The target is a luciferase-like monooxygenase from Actinomycetes, and the binder is a 79-residue minibinder. Every structure and every verdict on binding below is computed; nothing was measured.

Target sequence: MRLGVVVMQTRPWRQLAADFRLVEELGYDAAYVYDHLTHPTAAGGWLGDGFTTLAAAAGVTERIELGPLVASGALHSPVALARLAATVQDVSGGRLVLGLGAGAPGCALADRDETVTGGQLSARLVDVVEGLAAVWGGATEWRGRATGFSGVETTPLPPGVERPFLLLAAHGPKALALTARHADGWNTYGGPGSTVLAPEEFWGAVRDQSRRLEDACGAEGRDPASMRHSLLLGFGSVRPTASVEAYRDAIGRAEELGFDELVVYGPFAEPGDHFHSEVDVHAEVLTAGR

Starting binder sequence: DVKVIVELEYESGKIEELEAELNPYAASMSFKDIARMLVYEFQVDYDLDDYAIARVRFFDKESGELLADYTIEELRENN

Computed backbone of the complex, before any changes:
Amino acid sequence: MRLGVVVMQTRPWRQLAADFRLVEELGYDAAYVYDHLTHPTAAGGWLGDGFTTLAAAAGVTERIELGPLVASGALHSPVALARLAATVQDVSGGRLVLGLGAGAPGCALADRDETVTGGQLSARLVDVVEGLAAVWGGATEWRGRATGFSGVETTPLPPGVERPFLLLAAHGPKALALTARHADGWNTYGGPGSTVLAPEEFWGAVRDQSRRLEDACGAEGRDPASMRHSLLLGFGSVRPTASVEAYRDAIGRAEELGFDELVVYGPFAEPGDHFHSEVDVHAEVLTAGR
Amino acid sequence: DVKVIVELEYESGKIEELEAELNPYAASMSFKDIARMLVYEFQVDYDLDDYAIARVRFFDKESGELLADYTIEELRENN
Repeated sequence: MRLGVVVMQTRPWRQLAADFRLVEELGYDAAYVYDHLTHPTAAGGWLGDGFTTLAAAAGVTERIELGPLVASGALHSPVALARLAATVQDVSGGRLVLGLGAGAPGCALADRDETVTGGQLSARLVDVVEGLAAVWGGATEWRGRATGFSGVETTPLPPGVERPFLLLAAHGPKALALTARHADGWNTYGGPGSTVLAPEEFWGAVRDQSRRLEDACGAEGRDPASMRHSLLLGFGSVRPTASVEAYRDAIGRAEELGFDELVVYGPFAEPGDHFHSEVDVHAEVLTAGR
Repeated sequence: DVKVIVELEYESGKIEELEAELNPYAASMSFKDIARMLVYEFQVDYDLDDYAIARVRFFDKESGELLADYTIEELRENN
């Protein structure tokens, strides 16, 4: 089981740099950041840019994988995103995990002053993912449903740099089909409504999401075992970092459901915050026998 | 530890029920804010153009008492 950790970029860089070093020293396999313009968990406070933070984090870490969990398709276009991702992939020495999704409530639309449907956001994600594939395949022009590009004369990657690992957060039929066709990994938080479910109902929702992914893979001719299966916990009712026992139980449950990666929130929130945890809980799980 | 039934009513008239136990994060939110979050998750994460949510209700699980009731219009207001 791979273990990942969310490092929310809500602190000045000097402090945040120490946070990235700590999670690497603890033995985490990946550190993930948000890619949001705004988020309720950062209300009234600072939230730094995702990709520029990852580039800086690459400079203060040596081993840990780095990525957004997730970058919003609504905030990005294929060529610009490909260049951002390729640059972080290069700077990190091949450690980028490019997490993509449709968007978060109130965030993806904050800067655009527009109303869009879920179907429109999913279409934007499809365009971004397929446009990325076209860019990294060397296309100088391409047309999607809502976006496209032309006149791209620069190479998609620096010499000797491979495209980043693509991780898609997906729950609905369009995004799951896209994942089956294009992704190196799949991520879920449990799906719509899961954040308010009681713990056993939550695990039922996670199982249902895994079945939907498997069905989408079957429809696309994709072996679901050929991709990373990633589960994000800690936002809802199941809080793995509440204790060592809770953390080990969550690992066991994720393994039974076929997940290859479990992602938790880092020990950086103040006491009383929903995301609060003790560093010693993380240290014991990571050192004593994961 | 408030146990509620969350009722999602779609524009079609279809009803979906969720069994909820409010965690510390959800307990810091009003029922209205929880309803807003749920509407977004179902419509955005599931690509639901055709299954727009019209109404969200909250019931006490044990007593069946109606605790809160919001139309989609009320959820779009800035209060």

The site on the target mixes helix ends and loops. At its centre is the stretch from Y189 to E201, which offers P192, G193, V196, L197 and A198. Around it lie F235 to R239 with H274, a patch at A102 to P105, another at T117 to S122, and H171 to K174. The starting binder covers this with strand 2 (E19, A20, E21), the following loop and helix 1 (N23, Y25), then helix 2 and the loop after it (Y40 to D49). This starting design is the first baseline.

## L38F + E41F

Our model suggests that L38F + E41F strongly hinders recognition of the target, so the baseline stays. Both residues sit on helix 2. In the baseline, L38 only grazes the target's G193 and V196, while E41 rests against P192 and its side chain hydrogen-bonds to the backbone of G193. The mutated design has no reliable predicted pose, so its new contacts cannot be read. Phenylalanine cannot make E41's side-chain hydrogen bond, which may contribute, but the two mutations are not separated.

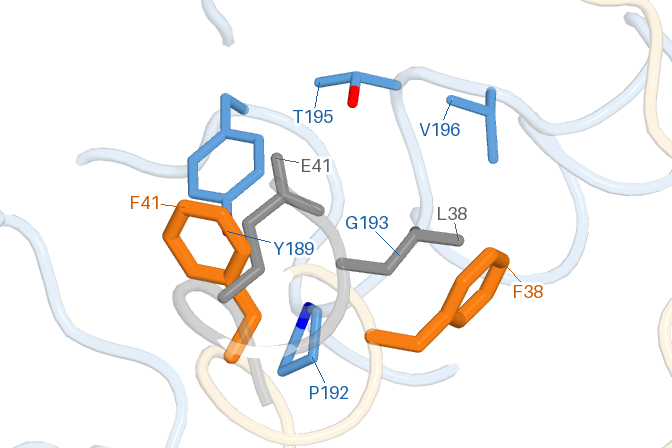
L38F and E41F near the target's Y189, P192, G193, T195 and V196, with the old side chains in gray, the new ones in orange and the target's residues in blue. These views use one predicted model apiece and draw its polar contacts as dashes; the text goes by what most predictions agree on, which may be fewer bonds.

## Y25F + D47S

In the event of Y25F + D47S, affinity for the target will probably decrease, and the baseline is kept. On helix 1, F25 still packs against the target's F235 and H274, just as Y25 does. In the loop after helix 2, D47 hydrogen-bonds to the backbone of K174 and lies against that residue; S47 touches S122 instead. E41 gains a hydrogen bond to T195, while Y46 loses its packing on R212. Losing a negative charge beside the positively charged K174 is a plausible reason for the drop, though the pair was tested together.

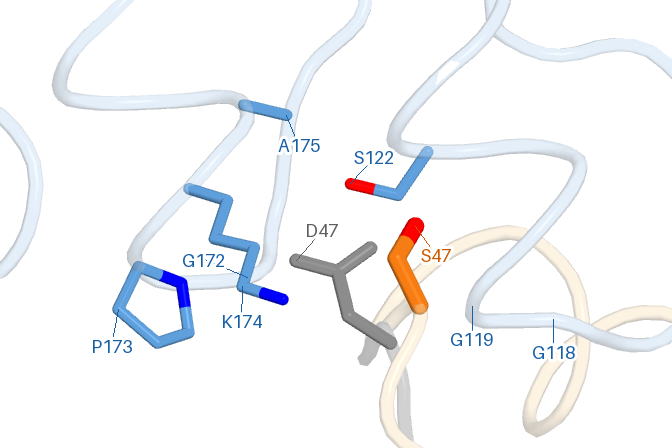
D47S in the loop after helix 2, with the target's G118, G119, S122, G172, P173, K174 and A175.

## E41Q + F42V + Y46W + D47H

E41Q + F42V + Y46W + D47H is predicted to render the binder far less potent at binding the target. The baseline does not change. These mutations cover one continuous contact surface: E41 and F42 against P192 and G193, Y46 against H171, G172, P192 and R212 with a hydrogen bond to Q209, and D47 at K174. No trustworthy pose emerges for the new design, so the replacement contacts are unknown. Swapping four contact residues at once may simply disturb too much of the interface, and no single one can be blamed.

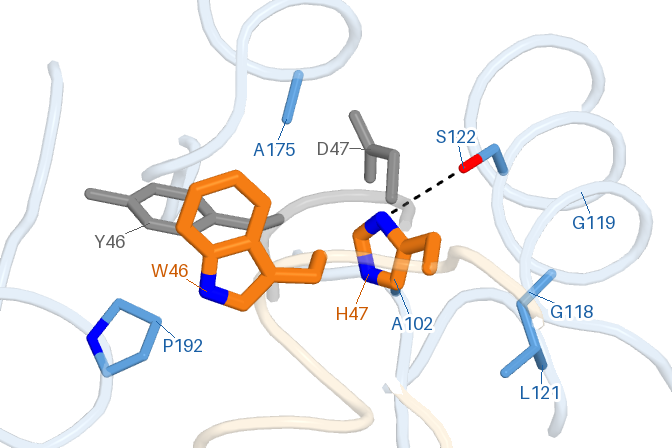
Y46W and D47H, with the target's A102, G118, G119, L121, S122, A175 and P192.

## L18F + A20I + Y46I + D47L

When L18F + A20I + Y46I + D47L is introduced into the baseline, predicted binding to the target is weakened, and the baseline stands. On strand 2, L18 brushes G193 and L197, and A20 packs on V196. On the other side of the interface, Y46 and D47 make the contacts described above. The pose is again too uncertain to show what the new side chains do. Isoleucine and leucine cannot replace the side-chain hydrogen bonds of Y46 and D47, which may matter here, but the bulkier strand residues changed too.

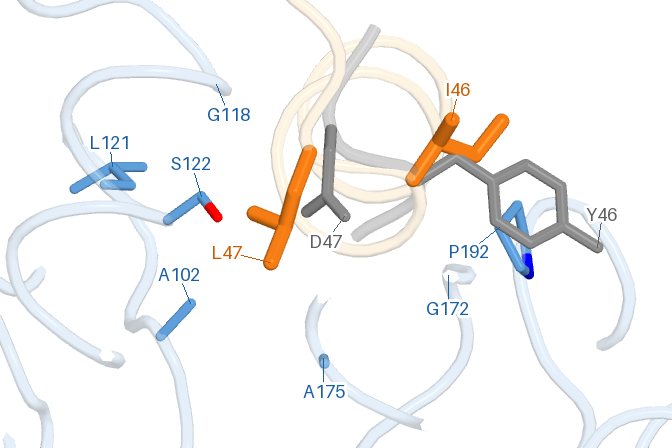
Y46I and D47L, with the target's A102, G118, L121, S122, G172, A175 and P192.

## K14E + E19D + Y25F + A26Y

Here's the takeaway for K14E + E19D + Y25F + A26Y: predicted binding improves, and all four mutations are carried forward. At the start of helix 1, A26 has no steady contact with the target, whereas Y26 hydrogen-bonds to T195 and packs on T195, V196 and F235. F25 keeps F235 and now reaches P40 and T41, giving up H274. On strand 2, D19 forms a backbone-to-backbone hydrogen bond with A198, although it still sits near the like-charged E201. Residue 14 touches nothing steadily before or after. The new aromatic contacts of Y26 are a likely contributor, but the four are not isolated.

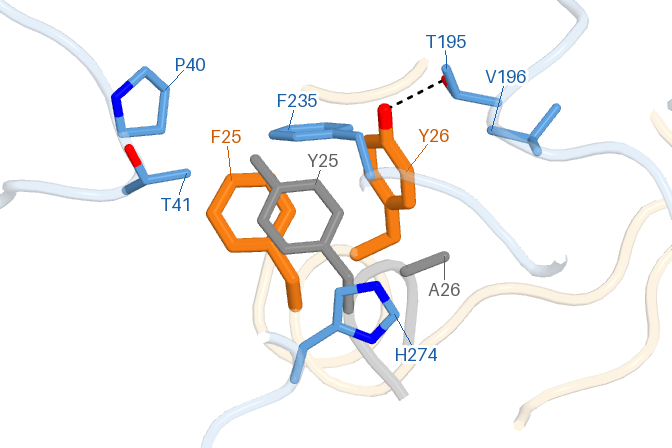
Y25F and A26Y on helix 1, with the target's P40, T41, T195, V196, F235 and H274.

## N23S + N78P

Our model suggests that N23S + N78P enhances recognition of the target, and this pair joins the baseline. In the loop before helix 1, N23 hydrogen-bonds to the backbone of F235 and packs on H274; S23 instead packs on G236. Residue 78, near the binder's C-terminus, has no steady contact either way. Elsewhere, the binder's D1 gains a salt bridge with the target's R239. That opposite-charge pairing may help, but the local contacts at 23 do not by themselves explain the gain.

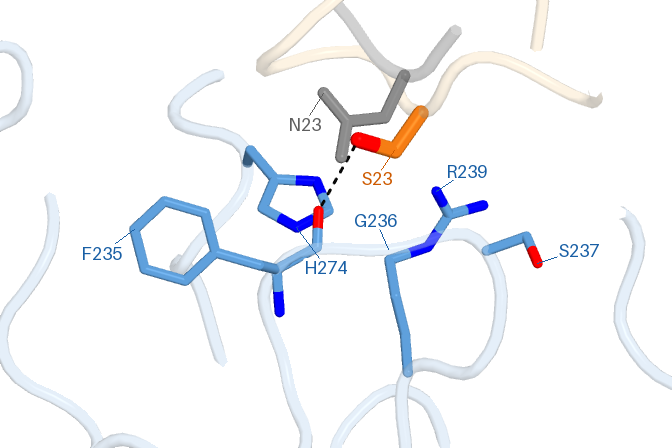
N23S in the loop before helix 1, with the target's F235, G236, S237, R239 and H274.

## E21V + F42Q + Q43T + D47L

In the event of E21V + F42Q + Q43T + D47L, affinity for the target will probably decrease sharply, so the baseline holds. The binder is also predicted to settle in a different pose. F42 packs on P192, but Q42 has no steady contact. D47 now forms a salt bridge with K174 and a hydrogen bond to S122; L47 loses both and only grazes A102 and H171. V21 keeps a backbone-to-backbone hydrogen bond, but with A198 rather than V196, and residue 43 is peripheral throughout. Losing an aromatic contact and a charge pair together is a reasonable explanation, without showing which counts more.

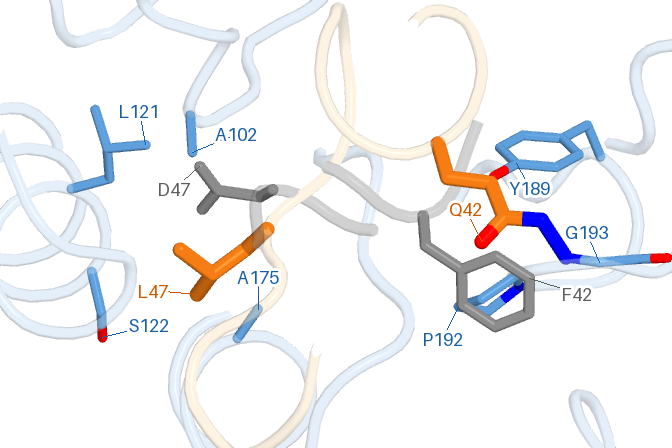
F42Q and D47L, with the old binder laid onto the new pose and the target's A102, L121, S122, A175, Y189, P192 and G193.

## L22M + L38M

L22M + L38M is predicted to render the binder much less potent at binding the target, and the baseline is retained. L22 on strand 2 and L38 on helix 2 both pack on V196. M22 keeps that contact, while M38 only skims G193 and V196. The salt bridge between D1 and R239 also disappears. Methionine is nonpolar like leucine, so polarity does not account for the result; the lost contacts offer a partial explanation at most for so large a drop.

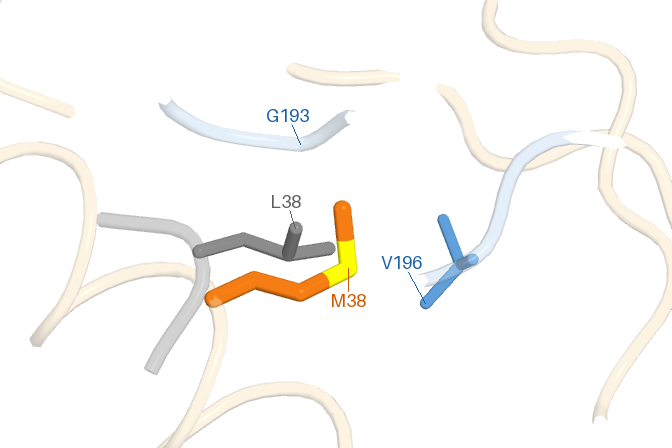
L38M on helix 2, with the target's G193 and V196.

## L18Q + F42Y

When L18Q + F42Y is introduced into the baseline, predicted binding to the target is weakened, and neither mutation is kept. L18 packs on L197, while Q18 merely brushes G193 and L197. Y42 still packs on P192 as F42 does, but L38 loses its packing on V196. A polar glutamine is probably a poorer partner for the greasy L197 than leucine, though F42Y may also contribute.

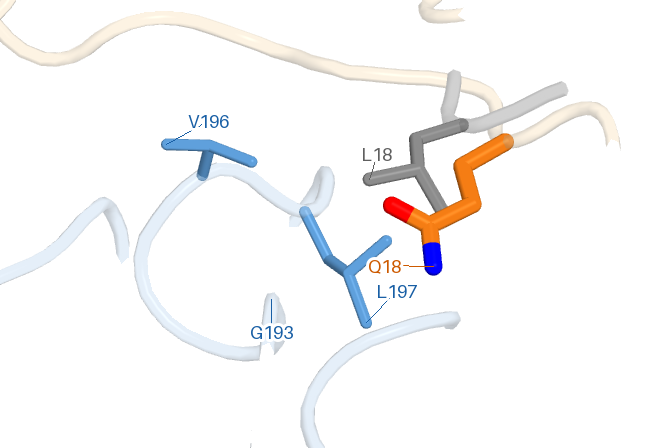
L18Q on strand 2, with the target's G193, V196 and L197.

## L22A + D45L

Here's the takeaway for L22A + D45L: predicted binding deteriorates badly, and the baseline is unchanged. A22 is left barely in touch with V196. On helix 2, D45 hydrogen-bonds to Y189 and packs on H171, Y189 and P192; L45 keeps only the packing on Y189, plus the backbone-to-backbone hydrogen bond with G172. E41 picks up a hydrogen bond to Y189, Y40 reaches G103 and F42 reaches G193, but the D1 salt bridge, L18's packing on L197 and D19's hydrogen bond with A198 are lost. Alanine's small size may leave V196 poorly covered, although D45L cannot be ruled out as a cause.

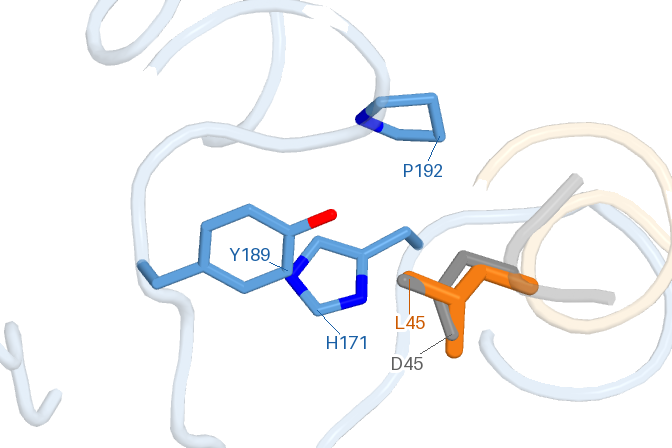
D45L on helix 2, with the target's H171, Y189 and P192.

## L22I + Y26W

Our model suggests that L22I + Y26W hinders recognition of the target, leaving the baseline in place. I22 only lightly touches V196. W26 hydrogen-bonds to the backbone of F235 and packs on that residue, but loses Y26's contacts with T195 and V196. L18, D19 and S23 also lose contacts, while D49 gains hydrogen bonds to T117 and the backbone of G119. Tryptophan is aromatic too, so aromaticity alone does not seem to be enough at position 26; its larger size may fit less well.

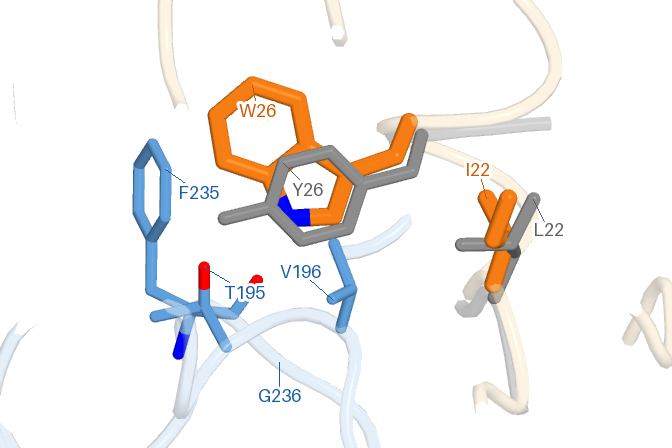
L22I and Y26W, with the target's T195, V196, F235 and G236.

## D45S + D49S

In the event of D45S + D49S, affinity for the target will probably increase, and both mutations enter the baseline. S45 keeps the packing on P192 but gives up D45's contacts with H171, G172 and Y189. E41 now hydrogen-bonds to Y189, while Y46 loses H171, Q209 and R212. Residue 49 has no steady contact before or after. On balance contacts are lost, so they do not explain the improvement.

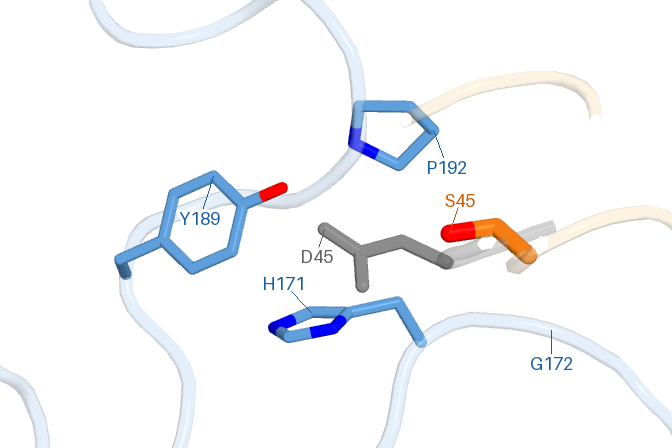
D45S on helix 2, with the target's H171, G172, Y189 and P192.

## S45D + T71S

S45D + T71S is predicted to render the binder far less potent at binding the target, so the baseline keeps S45 and T71. S45D restores the earlier aspartate on helix 2, where S45 packs on P192. T71, on strand 4, has no steady contact with the target. The mutated design gives no dependable pose, so the contacts cannot explain the loss or divide it between the two mutations.

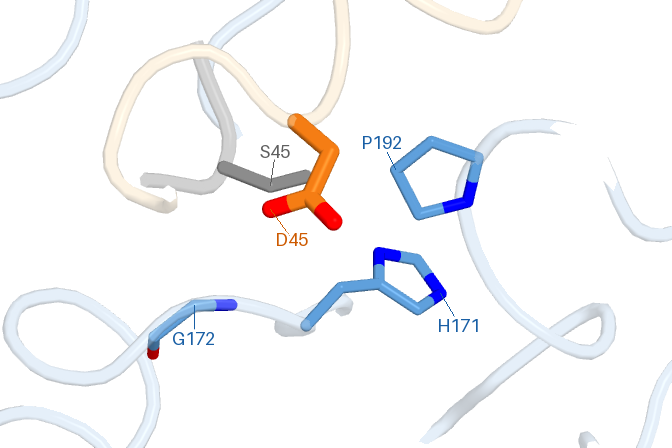
S45D on helix 2, with the target's H171, G172 and P192.

## Y26A + A27Q + Y40W + S45D

When Y26A + A27Q + Y40W + S45D is introduced into the baseline, predicted binding to the target is greatly weakened, and the baseline remains. A26 loses every steady contact that Y26 makes with T195, V196 and F235. W40 keeps A104 and P105 and adds G103. D45 regains its contacts with G172 and Y189, and Y46 recovers H171 and Q209, yet S23 loses F235 and G236. Position 27 stays out of contact. The loss of a large aromatic side chain at 26 is a likely factor, though not an isolated one.

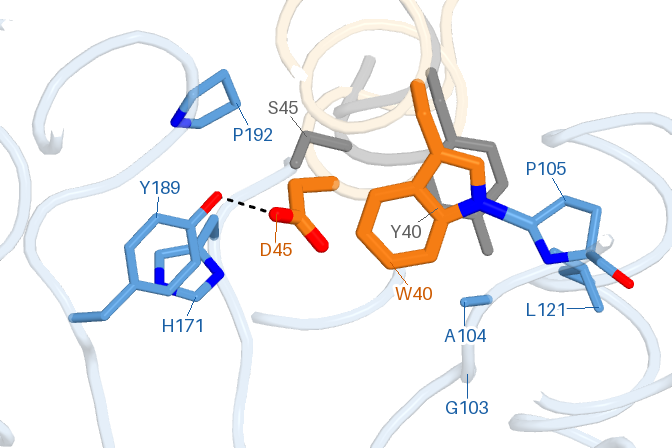
Y40W and S45D on helix 2, with the target's G103, A104, P105, L121, H171, Y189 and P192.

## The overall best

The best design is the baseline that includes D45S + D49S, predicted to bind far better than the starting binder.

Final binder sequence: DVKVIVELEYESGEIEELDAELSPFYASMSFKDIARMLVYEFQVSYDLSDYAIARVRFFDKESGELLADYTIEELREPN

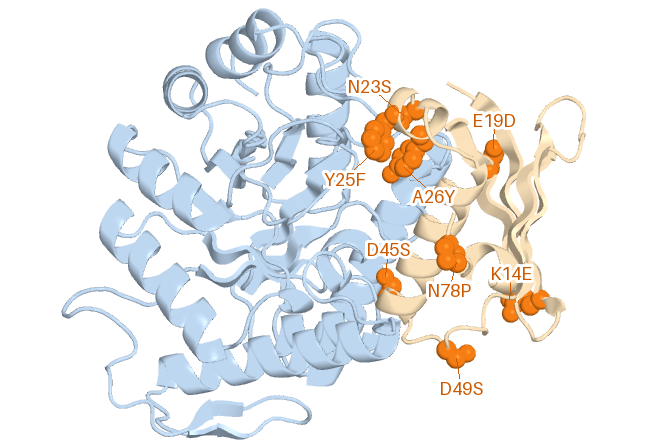
The whole final complex, with the target in pale blue, the binder in pale orange and the side chains that differ from the start as orange spheres.

## What this target wants from a binder

The predictions favor a nonpolar strip along V196 and L197, covered by L18, A20, L22 and L38. Methionine, alanine and isoleucine at 22 all appear in weaker designs, each alongside another mutation, so leucine is the safer choice there. Backbone hydrogen bonds from D19 and E21 to A198 and V196 run along the same edge.

On helix 1, the predictions favor aromatics at 25 and 26. F25 appears in both a weaker and a stronger design, so its own effect is open. Y26 has better support: tryptophan and alanine both accompany losses.

On helix 2, keep F42 against P192 and E41 near Y189 and G193. Y40 covers A104 and P105, and Y46 covers G172, P173 and P192. Serine is favored at 45, even though aspartate makes more contacts, so a longer contact list is not a reliable guide there.

In the next loop, keep a negative charge at 47 facing K174; serine, histidine and leucine all appear in weaker designs, always in combination. Avoid swapping several of these contact residues at once, and test mutations singly where the cause is still shared.